The target is acyl carrier protein from Pseudomonas: MLLVGFSVRFETEGKVIELLSDYFSMDYGVIVLGSSLVEDLYVDSIELLEIVMMLNDAFGIVLPEREVANLRVVDDICCLVWAEQSLIDN

The starting antibody Fv, numbered sequentially along each chain: VH: EVQLQQPGPVLVKPGPSVKISCKASGFTLTKHVIHWVKQSHGKSLEWIGLVFPSNGETYYNQQFKGKATLTVDTSSSTAYMDLNSLTSEDSAVYYCTRYEPSTRAFDVWGTGTTVTVSS VL: QIVLTQSPALMAASPGEKVTITCSVSSSVSKHKLHWYQQKSETSPKPWIYGASNLFSGVPVRFSGSGSGTSYSLTISSMEAEDAATYYCQQNSSLSITFGGGTKLEIK

Co-folded model of the target and the binder:
């Protein structure tokens, strides 16, 4: 039996990458889990705030500002979204 | 025909406030951050601040805190800027503009509103 | 705050001349966050070049942009009368958004 947690995590990763790709108008394979927000995607503070709001709306969550400050790579975003989804799902 | 429409020139006296509208058409306002820019007498451009139309959050240039208040009415697709306590130093052209993530630039500019504060 | 210094503040060029306008940035910025706008008298700024070197749609190919770090330029390979305007560089690193003072370019 496949674990529901693994399936939802992969779905979360796919959706995060899709949302970021749409936000920057990048082709589908350009952004990967290891992509650095600063060094690869050139994300600044204004964009980070907009991306957080986009993620909150898309996943029905509220990403904590303290945790957002620690995000470095796309996988960090996926982990934070997954954690916040798990808190809401009970 | 993506547009940001602003009112024409306004002449006001020192002291009261003025509210400048910025009506979006041809795009979904809640998908873009709206910024405001001051241009003094055909010279320098100064960033005033931004508003996120999806939730109304704002961030201001320190120099405009307390001077400008940015709001949005999503039902009318309109952003607003309130300038209070008007002085002659507030006489300028004011623009709203749209931030576009794919270029990271301001790709659509409002028509501009000239505010003249007379004595 | 990051200061953008444009040079020259004012210049004139004859039709066909090569024009170069510079933007010096007080601290290094990503070139992806450095942009140029064209503004003609009594009109709104127009998006012109983004990410230091990419032309917006409709911008004539005689325009080009280059630079990185603290030094950026806009070049017109062959001046035309319609290119007379004021050009502004702009950077948007962090929540600090600043513009250059502008370069007014006139036709001789």
């Amino acid at each position: 039996m496949l674990l529901v947690g693994f399936s939802v995590r992969f779905e979360t990763e796919g959706k995060v990458i899709e949302l970021l790709s749409d936000y920057f108008s990048m082709d589908y394979g350009v952004i990967v889990l290891g992509s650095s927000l600063v060094e690869d995607l050139y994300v600044d503070s204004i964009e980070l705030l907009e991306i957080v709001m986009m993620l909150n709306d898309a996943f029905g969550i509220v990403l904590p500002e303290r945790e957002v400050a620690n995000l470095r790579v796309v996988d960090d975003i996926c982990c934070l979204v997954w954690a916040e989804q798990s808190l809401i799902d009970n | 025909e993506v547009q940001l429409q602003q009112p024409g020139p306004v002449l006001v006296k020192p002291g009261p406030s003025v509210k400048i509208s910025c009506k979006a058409s041809g795009f979904t306002l809640t998908k873009h951050v709206i910024h405001w820019v001051k241009q003094s007498h055909g010279k320098s451009l100064e960033w005033i601040g931004l508003v996120f139309p999806s939730n109304g959050e704002t961030y201001y240039n320190q120099q405009f805190k307390g001077k400008a208040t940015l709001t949005v009415d999503t039902s009318s697709s309109t952003a607003y800027m309130d300038l209070n306590s008007l002085t002659s130093e507030d006489s300028a052209v004011y623009y709203c503009t749209r931030y576009e993530p794919s270029t990271r630039a301001f790709d659509v500019w409002g028509t501009g509103t000239t505010v003249t504060v007379s004595s | 705050q990051i200061v953008l210094t444009q040079s020259p503040a004012l210049m004139a060029a004859s039709p066909g001349e090569k024009v170069t306008i510079t933007c010096s940035v007080s601290s290094s910025v990503s070139k992806h966050k450095l942009h140029w706008y064209q503004q003609k008298s009594e009109t709104s700024p127009k998006p012109w070049i983004y990410g230091a070197s990419n032309l917006f749609s409709g911008v004539p190919v005689r325009f080009s942009g280059s630079g990185s770090g603290t030094s950026y330029s806009l070049t017109i390979s062959s001046m035309e009368a319609e290119d007379a305007a004021t050009y502004y560089c702009q950077q948007n690193s962090s929540l600090s958004i600043t513009f250059g003072g502008g370069t007014k370019l006139e036709i001789k």

Every structure here, and every gain, loss or tie in binding, is computed rather than measured.

Q: The template, or best design so far, is initially the starting Fv. Does its predicted binding go down after heavy-chain p.Phe52Thr?

A: Yes, sharply. In CDR-H2, Phe52 rests against the target's helical Leu49, Glu50 and Met53. With threonine, no reliable complex emerges, probably because so short a side chain cannot cover this patch.

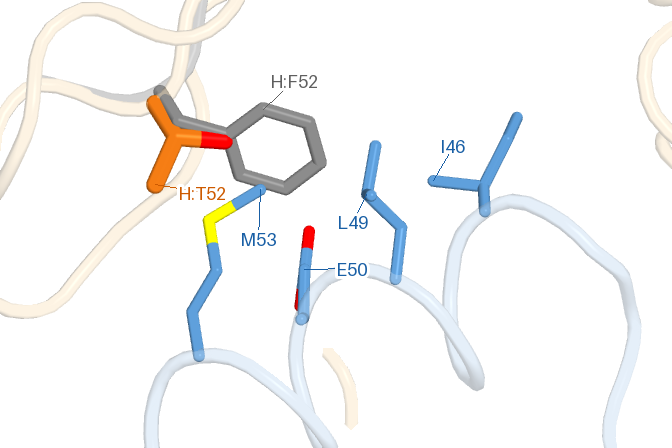
Heavy-chain p.Phe52Thr near target Leu49, Glu50 and Met53, with the old side chain gray, the new one orange and target residues blue. In every panel, a dashed line is a polar contact in that particular model; only those that persist from model to model count as bonds in the text.

Q: Is the target predicted to be bound less tightly after heavy-chain p.Arg104His with light-chain p.Asn92His?

A: No, more tightly, and both enter the template. In CDR-H3, His104 keeps arginine's packing on target Phe24 and Tyr42, gives up backbone hydrogen bonds to Leu41 and Tyr42, and replaces the Glu47 salt bridge with a hydrogen bond. In CDR-L3, His92 hydrogen-bonds to target Asp44, which asparagine only grazes. Either change could explain the gain.

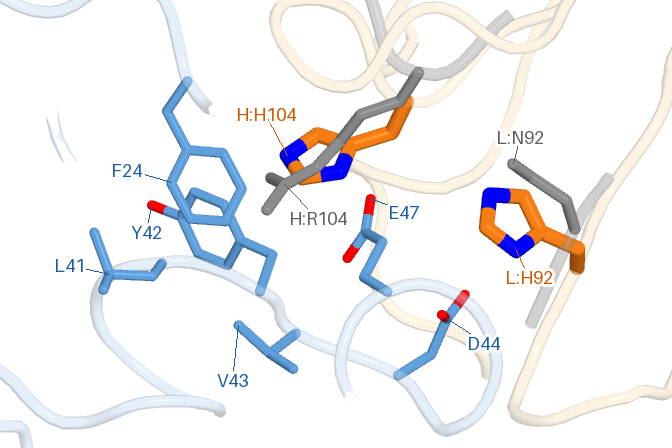
Heavy-chain p.Arg104His and light-chain p.Asn92His near target Phe24, Tyr42, Asp44 and Glu47.

Q: Does heavy-chain p.Tyr99Ile hurt predicted binding?

A: Yes, badly. Tyr99 in CDR-H3 packs against target Glu47 and hydrogen-bonds to it. Isoleucine has neither the ring nor the hydroxyl, and the variant cannot be confidently placed.

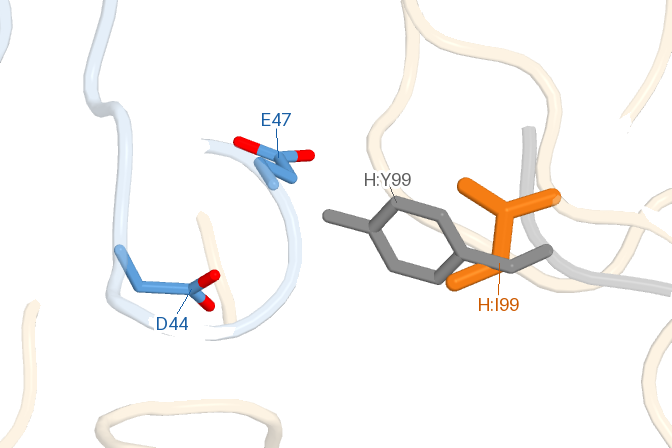
Heavy-chain p.Tyr99Ile near target Asp44 and Glu47.

Q: Does modelled binding survive heavy-chain p.Pro101Thr with light-chain p.Ser94Asn intact?

A: No, it weakens greatly. Pro101 in CDR-H3 lies against target Tyr23 and Phe24, while Ser94 in CDR-L3 brushes Asp44 and Ser45. The variant's position is uncertain. Losing proline's rigidity may matter, but the two changes cannot be separated.

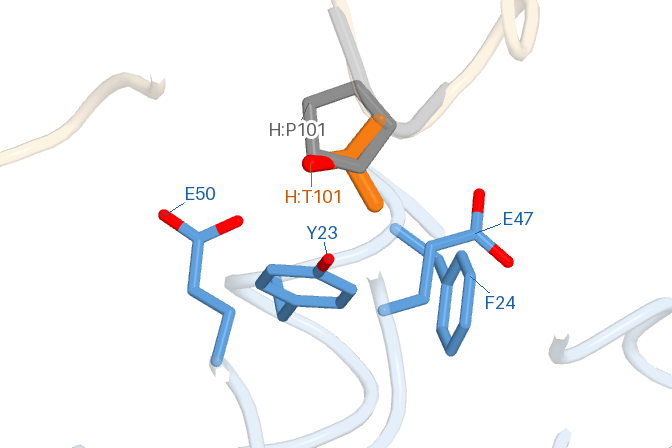
Heavy-chain p.Pro101Thr, overlaid on the template's pose, near target Tyr23 and Phe24.

Q: Is light-chain p.Ser94Arg predicted to bind better than the template, worse, or the same?

A: Worse. Like serine, arginine makes only glancing contact with target Asp44 and Ser45, so its charge earns no salt bridge. The contacts do not explain the loss.

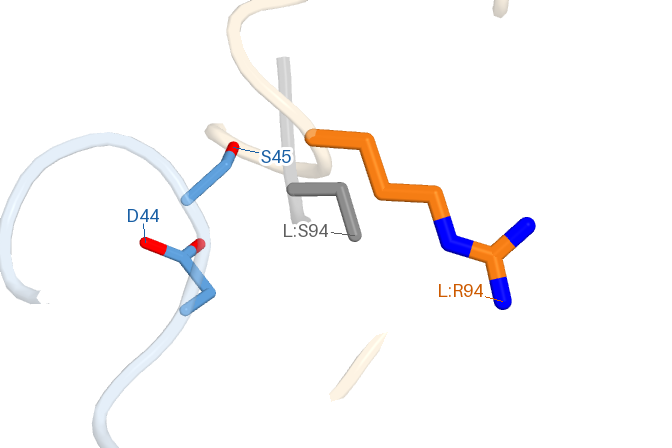
Light-chain p.Ser94Arg near target Asp44 and Ser45.

Q: Does light-chain p.Lys33His give a tighter predicted hold on the target?

A: Seemingly yes, and it joins the template. In CDR-L1, Lys33 packs on target Tyr42 and forms salt bridges with Asp44 and Glu47. Histidine gives these up, but keeps the hydrogen bond to Tyr42's backbone and leans on Asp44. Heavy-chain His35 and light-chain Leu95 also gain contact with target Ile46 and Leu49, respectively. Fit may matter more than charge here.

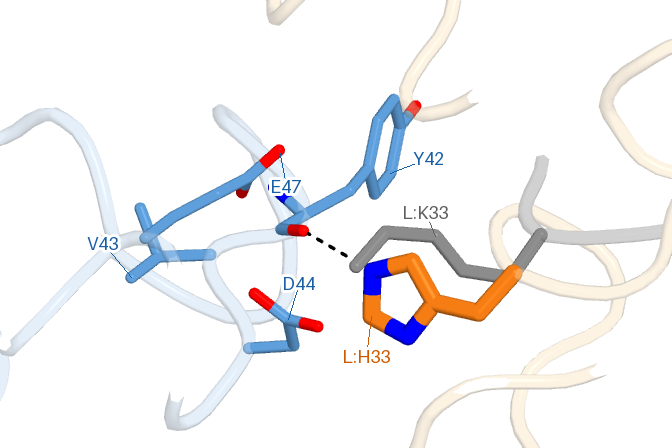
Light-chain p.Lys33His near target Tyr42, Asp44 and Glu47.

Q: After heavy-chain p.Pro101Phe, does computed binding go down?

A: Yes, steeply. Proline's packing on target Tyr23 and Phe24 gives way to an unresolved binding mode. An aromatic ring might suit those neighbours chemically, but it is bulkier and does not constrain the loop.

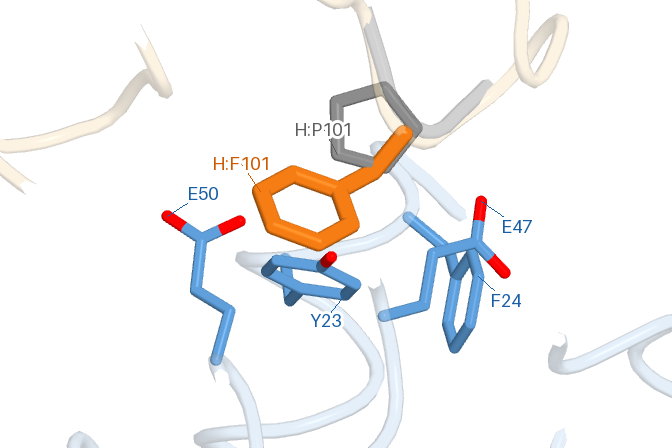
Heavy-chain p.Pro101Phe, overlaid on the template's pose, near target Tyr23 and Phe24.

Q: Is the target expected to be bound less tightly after light-chain p.His33Tyr with p.Ser94Phe?

A: Yes, much less tightly. In the template, His33 engages the target's Tyr42 backbone and Asp44, and Ser94's backbone now hydrogen-bonds to Ser45. The variant yields no dependable complex. The larger rings may crowd this stretch of the target, though neither is tested alone.

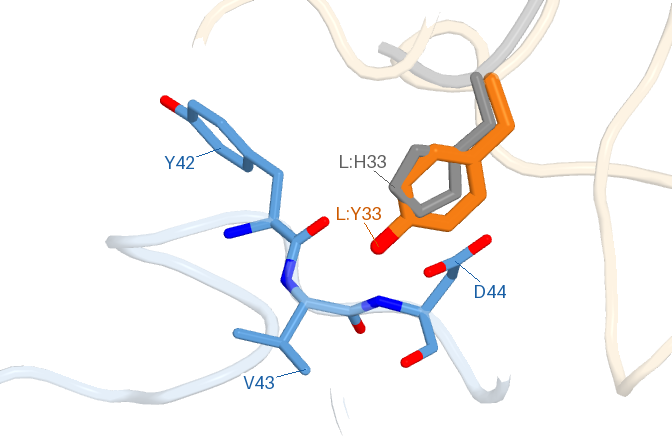
Light-chain p.His33Tyr, overlaid on the template's pose, near target Tyr42, Val43 and Asp44.

Q: Does heavy-chain p.Phe52Tyr harm predicted binding?

A: No, it helps, and the template takes it. The ring's contacts shift from target Leu49, Glu50 and Met53 to Met53, Met54 and Asp57, whose acidic side chain may suit the hydroxyl. Heavy-chain His35 gains a hydrogen bond to target Glu50, and heavy-chain Leu50 moves onto Met53. Both leave target Ile46, as does light-chain Ile97, while heavy-chain Trp47 now meets it.

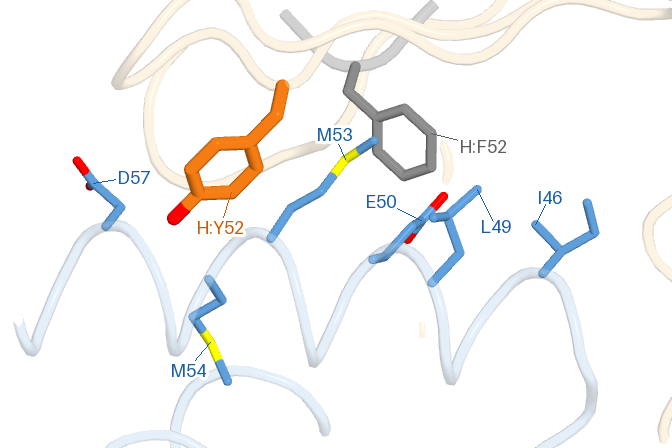
Heavy-chain p.Phe52Tyr near target Leu49, Glu50, Met53, Met54 and Asp57.

Q: On this updated template, does modelled binding survive heavy-chain p.Pro101Phe intact?

A: No, it weakens greatly. Phenylalanine keeps proline's contacts with target Tyr23 and Phe24 and adds Glu50. Heavy-chain Leu50 also reaches Glu50, while light-chain Leu95 loses target Leu49. Since the local packing persists, proline's compact, rigid shape may be what counts.

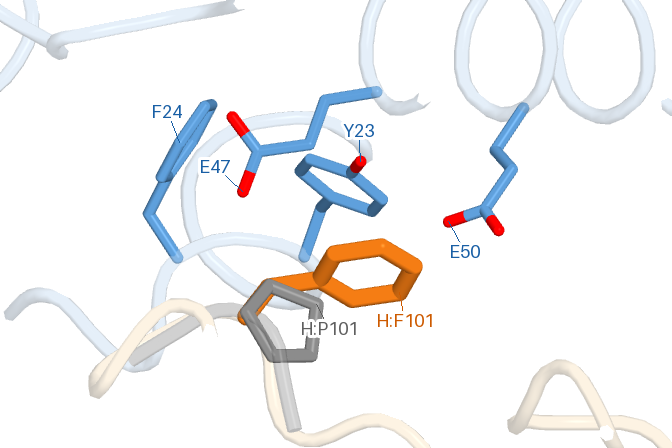
Heavy-chain p.Pro101Phe near target Tyr23, Phe24 and Glu50.

Q: Is predicted binding better, worse or the same with heavy-chain p.Ser54Gly?

A: Better, so glycine enters the template. This CDR-H2 position loses its hydrogen bond to target Asp57, but heavy-chain Tyr52 gains one, and light-chain Ile97 returns to target Ile46. Removing the serine side chain may free Asp57 for the tyrosine.

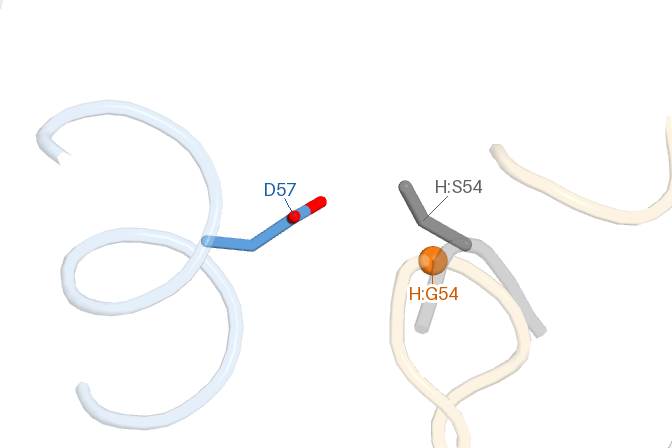
Heavy-chain p.Ser54Gly near target Asp57.

Q: Does heavy-chain p.Tyr59Phe tighten the modelled hold on the target?

A: Seemingly not; the grip stays similar, and the template keeps tyrosine. Either ring at this CDR-H2 position rests on target Leu49, suggesting that the hydroxyl adds little against this hydrophobic partner.

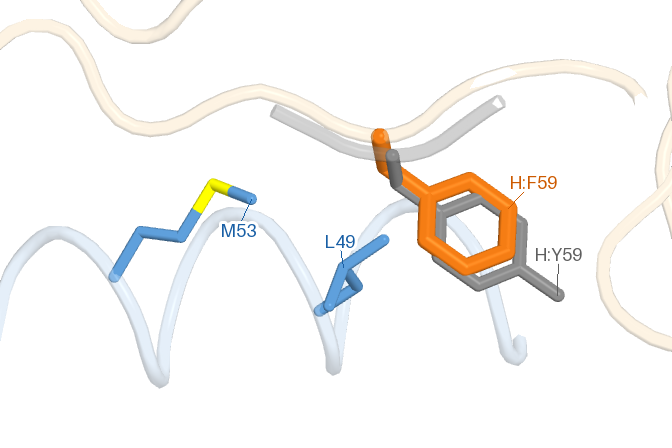
Heavy-chain p.Tyr59Phe near target Leu49 and Met53.

Q: Does predicted binding go down after heavy-chain p.Tyr99Asp?

A: Yes, a long way. Tyrosine hydrogen-bonds to target Glu47 and now packs on both Glu47 and Glu50. Aspartate leaves the docking uncertain, plausibly because it removes the ring and brings negative charge toward these acids.

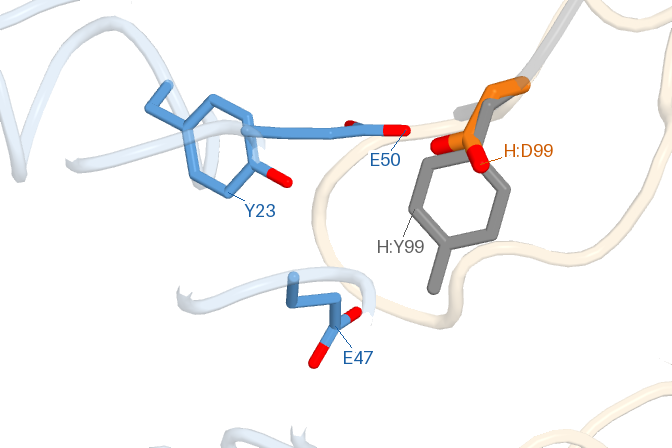
Heavy-chain p.Tyr99Asp, overlaid on the template's pose, near target Glu47 and Glu50.

Q: Is the target predicted to be bound less tightly after heavy-chain p.Tyr52Trp with light-chain p.His33Arg?

A: Yes, far less tightly. Tryptophan retains tyrosine's packing on target Met53, Met54 and Asp57, and the Asp57 hydrogen bond. Arginine retains histidine's contacts, adding a hydrogen bond to the target's Val43 backbone and a salt bridge with Asp44. These contacts leave the loss unexplained, and neither change can be singled out.

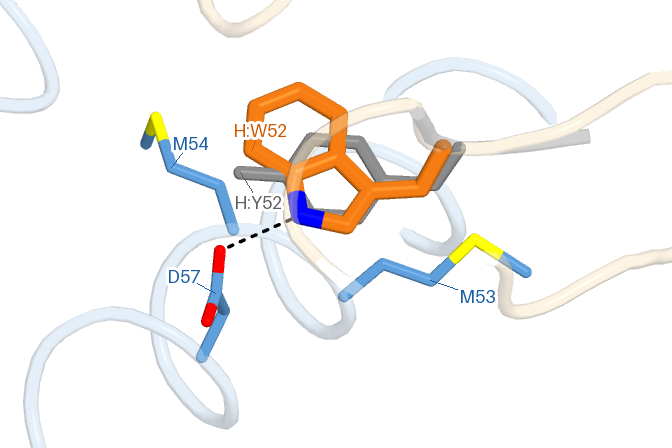
Heavy-chain p.Tyr52Trp near target Met53, Met54 and Asp57.

Q: Does light-chain p.Leu95Phe hurt computed binding?

A: No, it is essentially neutral, and leucine stays. In CDR-L3, both residues pack on target Ser45 and Leu49 and hydrogen-bond to Ser45 through their backbone. Phenylalanine loses the contact with target Ile46 at little apparent cost.

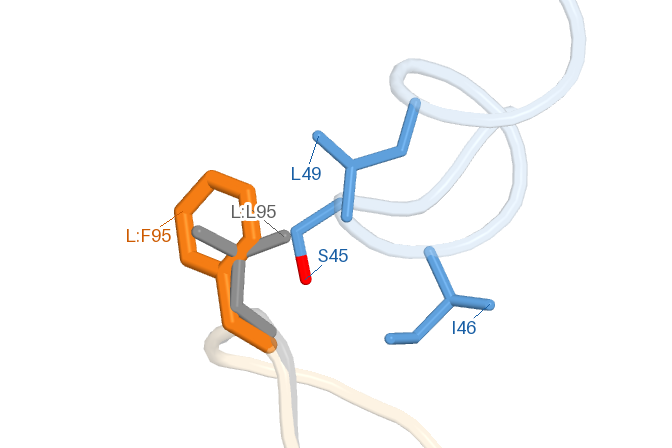
Light-chain p.Leu95Phe near target Ser45, Ile46 and Leu49.

Q: Does predicted binding survive heavy-chain p.Tyr52Phe intact?

A: No, it weakens. The ring still lies against target Met53, Met54 and Asp57, but the hydrogen bond to Asp57 disappears. Only the hydroxyl is removed, which supports its value here.

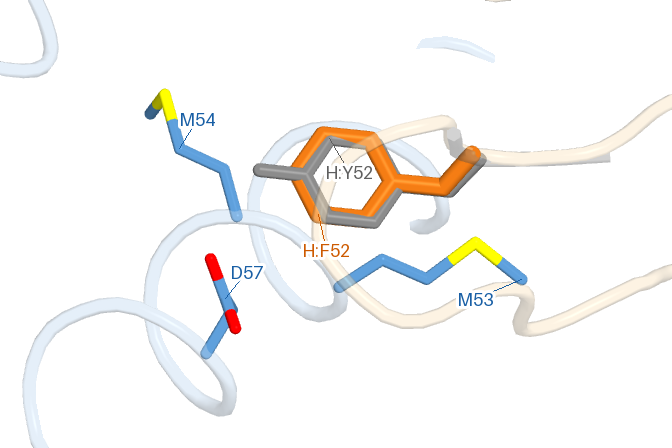
Heavy-chain p.Tyr52Phe near target Met53, Met54 and Asp57.

Q: Is heavy-chain p.Tyr99Ser expected to bind better than the template, worse, or the same?

A: Much worse, with no trustworthy placement. Serine has a hydroxyl, but probably lacks the reach to bond with target Glu47 or pack on Glu47 and Glu50. Together with the isoleucine and aspartate results, this suggests that tyrosine's combination of ring and hydroxyl matters.

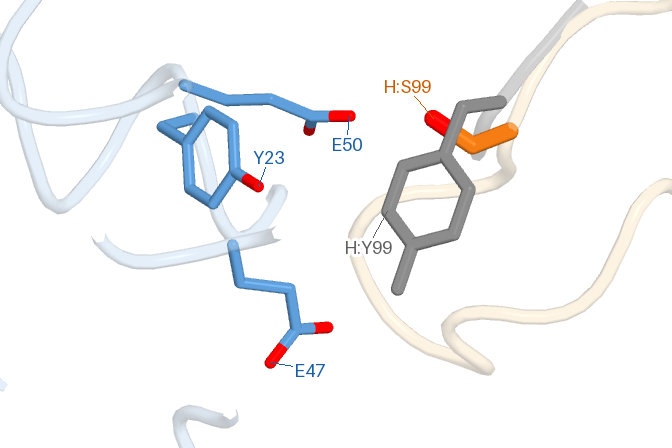
Heavy-chain p.Tyr99Ser near target Glu47 and Glu50.

Q: Does heavy-chain p.Leu50Arg give a firmer predicted hold on the target?

A: Seemingly not; the grip loosens greatly. Leu50 in CDR-H2 sits against target Met53, and with arginine no convincing complex forms. A long, charged side chain probably fits this hydrophobic contact poorly, despite the acids nearby.

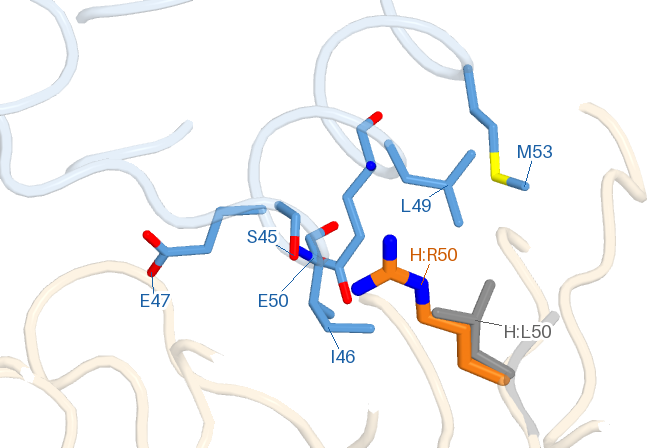
Heavy-chain p.Leu50Arg, overlaid on the template's pose, near target Ile46, Glu50 and Met53.

The best design carries heavy-chain p.Phe52Tyr, p.Ser54Gly and p.Arg104His, plus light-chain p.Lys33His and p.Asn92His. It has a confidently modelled interface and is predicted to bind far better than the start.

Its sequence is: VH: EVQLQQPGPVLVKPGPSVKISCKASGFTLTKHVIHWVKQSHGKSLEWIGLVYPGNGETYYNQQFKGKATLTVDTSSSTAYMDLNSLTSEDSAVYYCTRYEPSTHAFDVWGTGTTVTVSS VL: QIVLTQSPALMAASPGEKVTITCSVSSSVSKHHLHWYQQKSETSPKPWIYGASNLFSGVPVRFSGSGSGTSYSLTISSMEAEDAATYYCQQHSSLSITFGGGTKLEIK

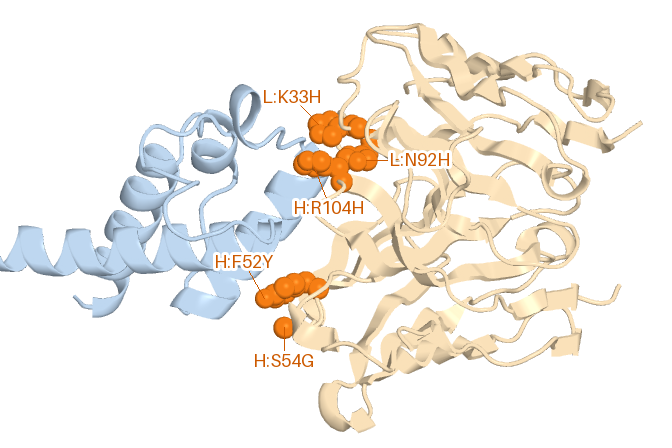
The whole final complex, with the target pale blue, the binder pale orange and side chains that differ from the start as orange spheres.

Around the target's Tyr42, Asp44 and Glu47, the predictions favor neutral hydrogen-bonding rings: heavy-chain Tyr99 and histidines at light-chain 33 and, as a jointly tested pair, heavy-chain 104 and light-chain 92. Against target Tyr23 and Phe24, they favor proline at heavy-chain 101. Along target Met53, Met54 and Asp57, they favor heavy-chain Leu50 and Tyr52, with glycine at 54. Target Leu49 accepts tyrosine or phenylalanine at heavy-chain 59, and leucine or phenylalanine at light-chain 95.

In the heavy chain, the predictions argue against replacing Tyr99 or Pro101, or shrinking position 52. They also discourage arginine at heavy-chain 50 or light-chain 94: acidic as this surface is, well-fitted packing and hydrogen bonds appear to serve it better than added positive charge.